# Side-chain swaps in a minibinder for glutaredoxin-2

The target was human mitochondrial glutaredoxin-2.

Target sequence: SAGWLDRAAGAAGAAAAAASGMESNTSSSLENLATAPVNQIQETISDNCVVIFSKTSCSYCTMAKKLFHDMNVNYKVVELDLLEYGNQFQDALYKMTGERTVPRIFVNGTFIGGATDTHRLHKEGKLLPLVHQCYLKKSKRKEFQ

Starting binder sequence: NAELRALYTRRKKAKLARLWDMLENNGGAENFSPAERREFEREFRELMADLRMAERLEAEAAQ

Co-folded model of the target and the binder:
Amino acid sequence: SAGWLDRAAGAAGAAAAAASGMESNTSSSLENLATAPVNQIQETISDNCVVIFSKTSCSYCTMAKKLFHDMNVNYKVVELDLLEYGNQFQDALYKMTGERTVPRIFVNGTFIGGATDTHRLHKEGKLLPLVHQCYLKKSKRKEFQ
Amino acid sequence: NAELRALYTRRKKAKLARLWDMLENNGGAENFSPAERREFEREFRELMADLRMAERLEAEAAQ
């Protein structure tokens, strides 16, 4: 699960999560800080179909959130400027994606880009199918259980 | 007021489309000149104001 997100989110994002009614997964928070951000990022993008690594002050991040909202897509937000170790997360995202900028947007565990890249995929009709494929997969599993 | 709600919805959509166009024409916000960044942020603030107004009007209509 994403217990590190609960703790990081609890430092700043828990208030937003509580307002939105978001539930959080629990996992061990004892991981080494040098390797923990990469592992935690990988866990988060595996557990959630849409993940936006964001900053609360970023207008481009707000636009990306609105894009998914207007598509009626649930999305997970990690507000890096609210995390105690947000810089370490940005460093990890830089290594994983090639840029330290926000937003960094992942769909179905795959990095799809920043705000402009994501909007381009949407205009090309490619974004919603990627998101739906993930949700269809999850729905199918629940149906058989 | 239905006319007022429709007005703010149209303005919101137009501003959002313009903001997306600005980002795409430059290949991303990292490529903005200082003047382009100021214009983008001004338009963004206006969009957020229109969103808040639209939300307020929708809430009043629901009462």

All structures and outcomes were computed rather than measured, with each effect judged by comparing predicted interfaces.

## W20S/L51G

W20S/L51G gave a predicted loss against the starting design, the first reference. Binder Trp20, in helix 1, had rested against target Met63, Ala115 and His119, and Leu51, in helix 2, against target Lys66. With both hydrophobic side chains gone, the binder could not be placed reliably, and neither swap could be blamed alone.

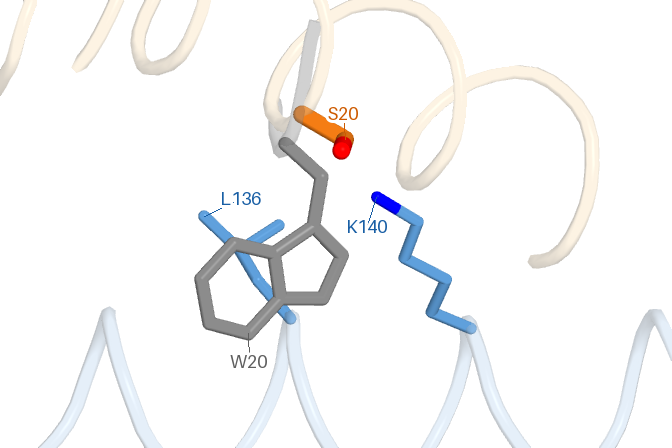
W20S near target Leu136 and Lys140, with the old binder overlaid on the new pose (old side chain gray, new orange, target residues blue). Throughout, dashed lines are the polar contacts of just the one model drawn; a bond that most other predictions lack is treated as absent in the text.

## F44Q

F44Q also brought a predicted loss. The binder's Phe44, in helix 2, had covered target Ser59, Thr62 and Met63, whereas glutamine left the pose uncertain. This version of the binder probably depended on the ring's packing.

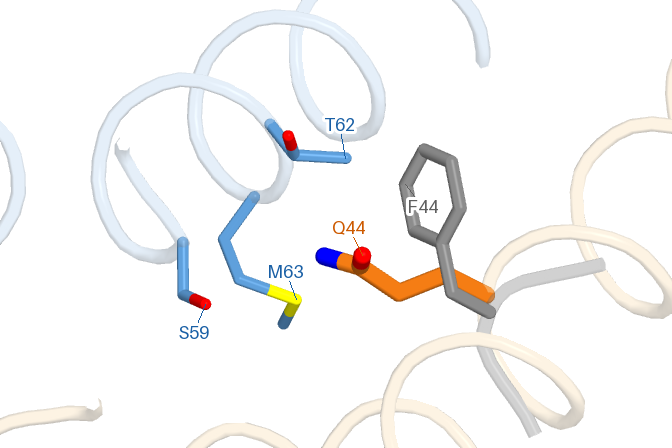
F44Q with target Ser59, Thr62 and Met63, the old binder overlaid on the new pose.

## L51W

L51W produced a large predicted gain and became the reference. Like leucine, tryptophan lay against target Lys66, but its broad ring may have covered the lysine's hydrocarbon stem better. Binder Lys12 also no longer sat near that lysine, perhaps easing repulsion.

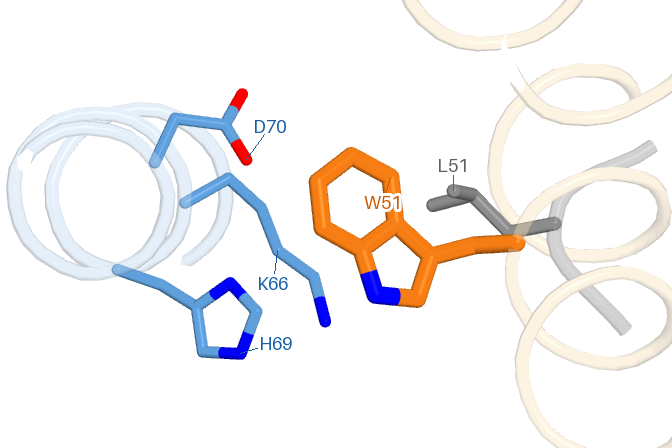
L51W beside target Lys66, His69 and Asp70.

## W51V

A predicted loss followed W51V, so tryptophan stayed. Valine still touched target Lys66, but binder Lys12 returned to that like charge and binder Leu16 left target Met63. New contacts from binder Glu24 and Glu30 to target Thr116 and Thr101, respectively, apparently did not compensate.

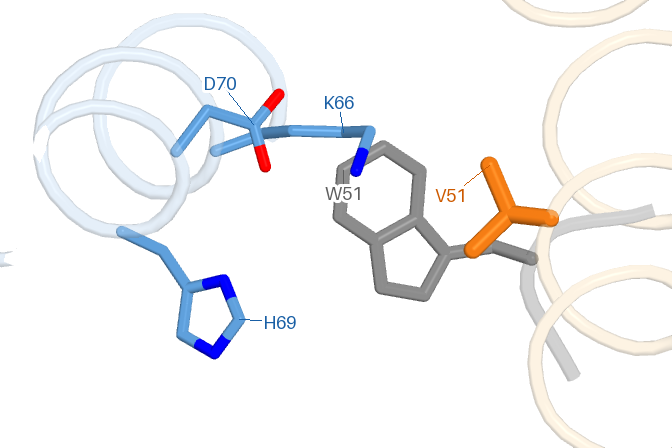
W51V beside target Lys66, His69 and Asp70.

## W20H/A29W

W20H/A29W left the prediction about level and was not kept. The binder, however, took a different pose. Its His20 met target Leu136 and Ser139, far from Trp20's usual partners, while loop position 29 traded target Tyr60 for Pro129. The tie therefore said little about either swap at the original site.

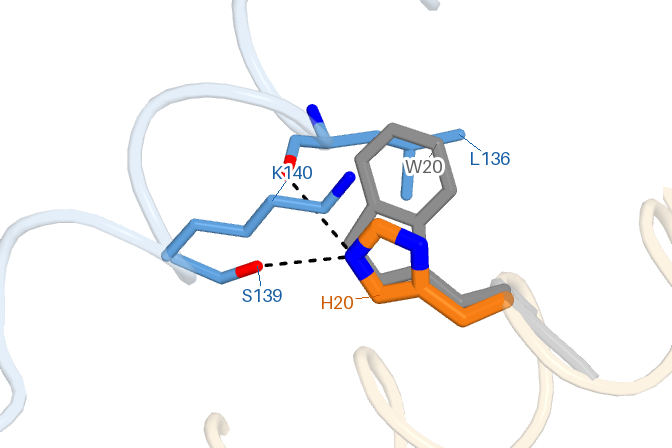
W20H with target Leu136, Ser139 and Lys140, the old binder overlaid on the new pose.

## A29P/W51V

A29P/W51V became the reference with a predicted gain. Binder Pro29 kept alanine's contact with target Tyr60, and position 51 moved from target Lys66 to Trp4. Binder Leu16 picked up packing against target Lys66, as did binder Glu24 against target His119. Since W51V alone had been a loss, proline made the difference, possibly by stiffening the loop between the helices.

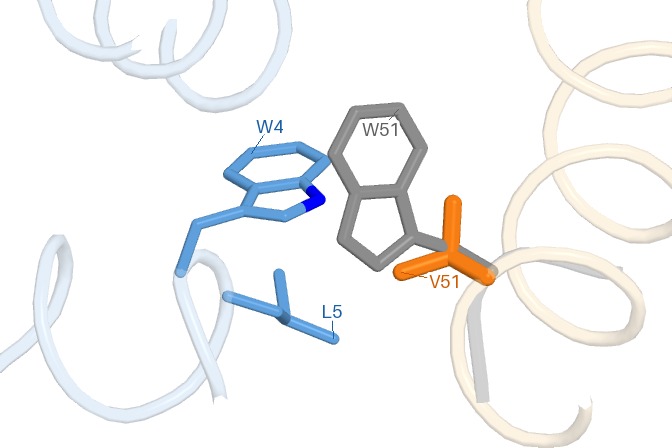
W51V with target Trp4 and Leu5, the old binder overlaid on the new pose.

## E55R

E55R made little predicted difference, and the reference stood. Binder Glu55, in helix 2, had touched target Gly3 and hydrogen-bonded to the backbone of Trp4 and Leu5, close to the negative Asp6. Arginine found no lasting partner, so relief from repulsion may have offset the lost bonds.

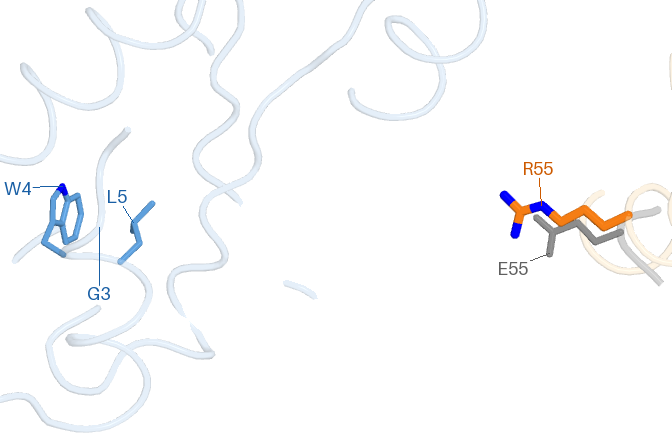
E55R near target Gly3, Trp4 and Leu5.

## R37L/V51F

With R37L/V51F, the prediction again hardly moved, and neither swap was retained. Binder Arg37, in helix 2, had hydrogen-bonded to target Tyr60. In the mutant's different pose, Leu37 lay against target Gly125, Lys126 and Pro129, while binder Phe51 had no consistent contact to replace valine's with target Trp4.

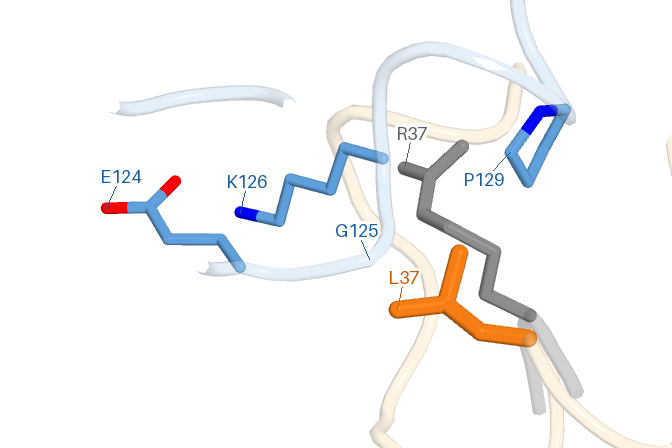
R37L with target Glu124, Gly125, Lys126 and Pro129, the old binder overlaid on the new pose.

## F44Q/E55R

F44Q/E55R yielded a slight predicted gain, and both swaps were carried forward. In a shifted pose, binder Gln44 gave up the ring's contacts with target Thr62 and Met63 but hydrogen-bonded to Ser59. Binder Arg55 left the target's N-terminal stretch and bonded to its Thr56 backbone, despite the nearby positive Lys65. Binder Trp20 added a hydrogen bond to the backbone of target Met63.

Separately, F44Q had hurt the starting design and E55R had been neutral, suggesting that their value depended on the shifted pose.

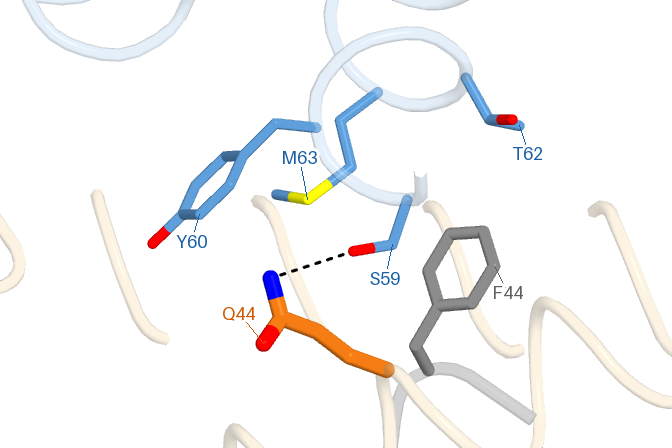
F44Q among target Ser59, Tyr60, Thr62 and Met63.

## G27E/V51S

G27E/V51S caused a large predicted loss. Binder Gly27, in the loop, had only grazed target Lys123, and glutamate formed no stable contact. Serine at 51, like valine, merely brushed target Thr62. These marginal contacts explained little. Elsewhere, amid some repacking, binder Trp20 lost its backbone hydrogen bond and binder Met48 left target Ser57, so the harm may have been indirect.

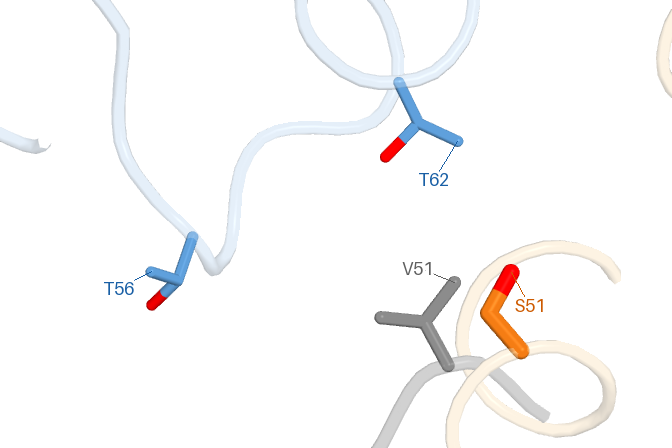
V51S near target Thr56 and Thr62.

## E24Y/G27Y

The predicted loss from E24Y/G27Y was also large. Binder Glu24, in helix 1, had leaned on target His119, with binder Gly27 just reaching target Lys123. No dependable pose emerged with two tyrosines there. Both mutants that replaced Gly27 fared badly, hinting that the loop needed glycine's backbone freedom, though each carried a second swap.

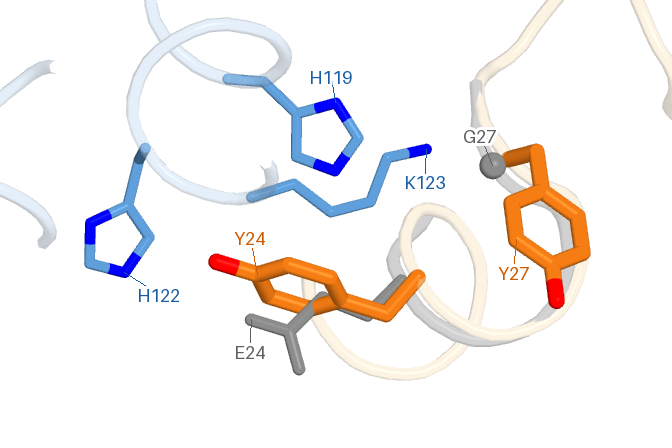
E24Y/G27Y near target His119, His122 and Lys123.

## L16V/Q44E

L16V/Q44E delivered a predicted gain and took over as the reference. In helix 1, the binder's smaller Val16 kept target Met63 and Lys66 but released Thr62. Binder Glu44 preserved the hydrogen bond to target Ser59, whose hydroxyl suits a carboxylate partner. Binder Lys13 now reached target Lys66, and binder Trp20 regained target Ala115, perhaps because valine let the helix settle closer.

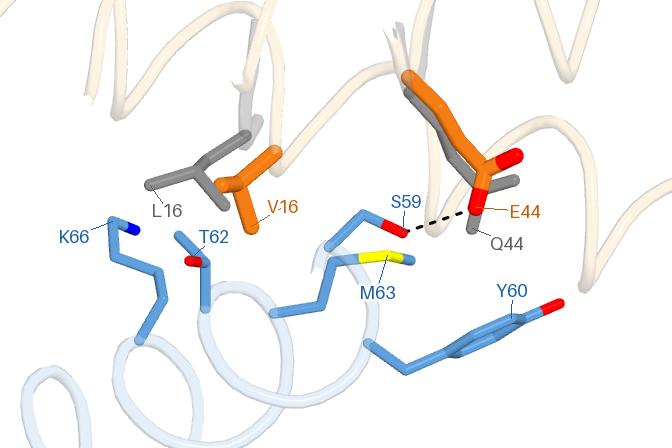
L16V/Q44E with target Ser59, Tyr60, Thr62, Met63 and Lys66.

## E36Q/E44Q

E36Q/E44Q was essentially neutral in the prediction and was set aside. Binder position 36, in helix 2, had no regular target partner before or after, and Gln44 bonded to target Ser59 as glutamate had. Charge at 44 thus seemed dispensable, which pointed toward Val16 in the previous gain without isolating it.

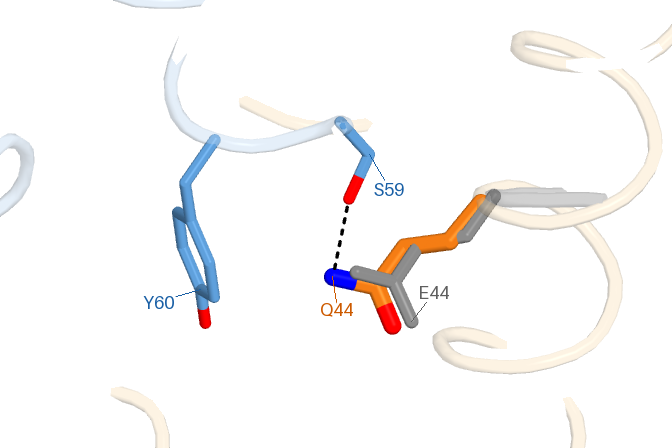
E44Q beside target Ser59 and Tyr60.

## W20S/R55N

W20S/R55N led to a large predicted loss. Binder Trp20 had spanned target Met63, Ala115 and His119, while binder Arg55 had rested on target Thr56. The mutant had no trustworthy pose. Removing the big ring was a plausible cause, although the swap at 55 could have contributed.

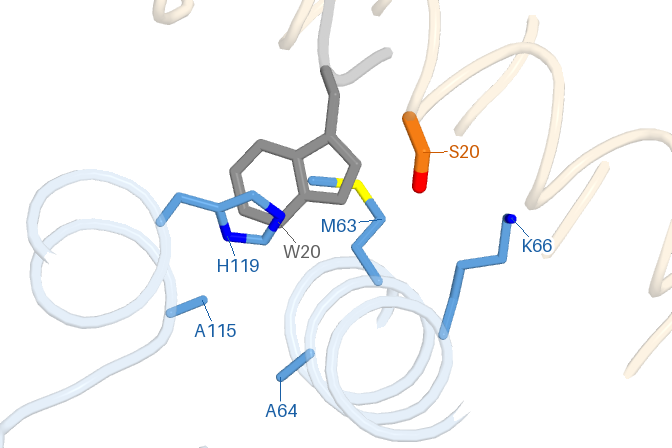
W20S among target Met63, Ala64, Lys66, Ala115 and His119.

## W20Y

W20Y came out as a predicted loss. Binder Tyr20 kept the hydrogen bond to the target's Met63 backbone and the packing against Met63 and His119, but missed Ala115. Binder Glu24 also lost its hold on target His119. A single ring apparently filled this site less well than tryptophan's fused pair.

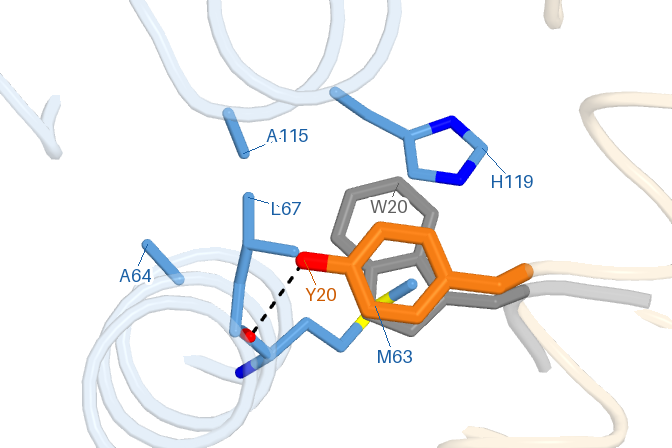
W20Y among target Met63, Ala64, Leu67, Ala115 and His119.

## L19Y/M48S

L19Y/M48S suffered a large predicted loss, leaving the reference unchanged. Binder Leu19, in helix 1, had touched target Met63, and binder Met48, in helix 2, had lain along target Ser57, Cys58 and Ser59. The mutant's placement was uncertain. Crowding at 19, lost packing at 48, or both may have been responsible.

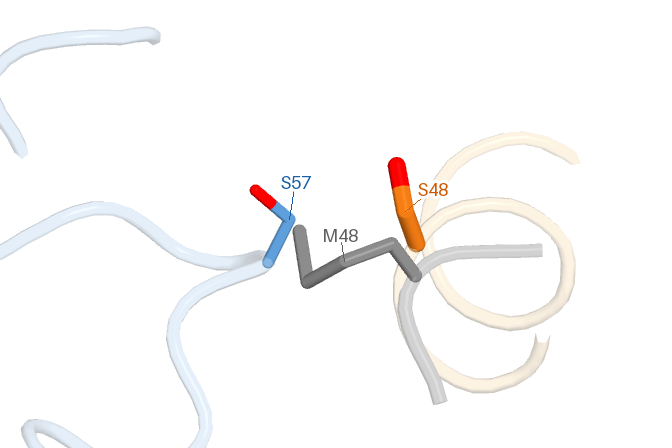
M48S near target Ser57, the old binder overlaid on the new pose.

## The best design

The L16V/Q44E mutant ranked best overall, a large predicted gain over the start, with a confidently modelled interface. Relative to the starting sequence, it carried L16V/A29P/F44E/L51V/E55R.

Its sequence: NAELRALYTRRKKAKVARLWDMLENNGGPENFSPAERREFEREERELMADVRMARRLEAEAAQ

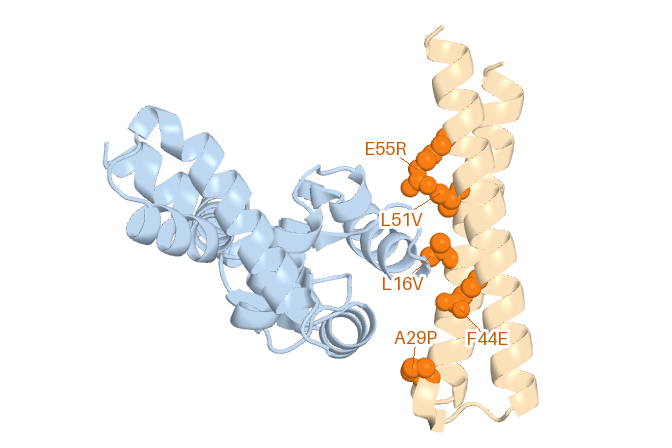
The whole final complex, with the target pale blue, the binder pale orange and side chains that differ from the start as orange spheres.

## What this target wants from a binder

The predictions favored a hydrophobic cluster around target Met63, built from binder Val16, Leu19 and Trp20. Tryptophan suited position 20 because it could apparently bond to the Met63 backbone while reaching target Ala115 and His119. Beside it, binder Glu24 supplied a hydrogen bond to target His119 and a salt bridge to target Lys123, while binder Lys13 and Val16 lay against target Lys66.

On helix 2, the favored design paired binder Phe40 with target Tyr60, Leu47 with target Thr62, Met48 with target Ser57 to Ser59, and Arg55 with target Thr56. In this pose, either glutamate or glutamine at 44 served as a hydrogen-bond partner for target Ser59. In the binder's loop, the predictions favored proline at 29 and, less certainly, glycine at 27.

They argued against shrinking binder Trp20 at this site and, from paired swaps only, against tyrosine at 19 or 24, serine at 48, and serine or glycine at 51. Preferences at 44 and 51 depended on the rest of the binder, so swaps there are best judged in the design that will carry them.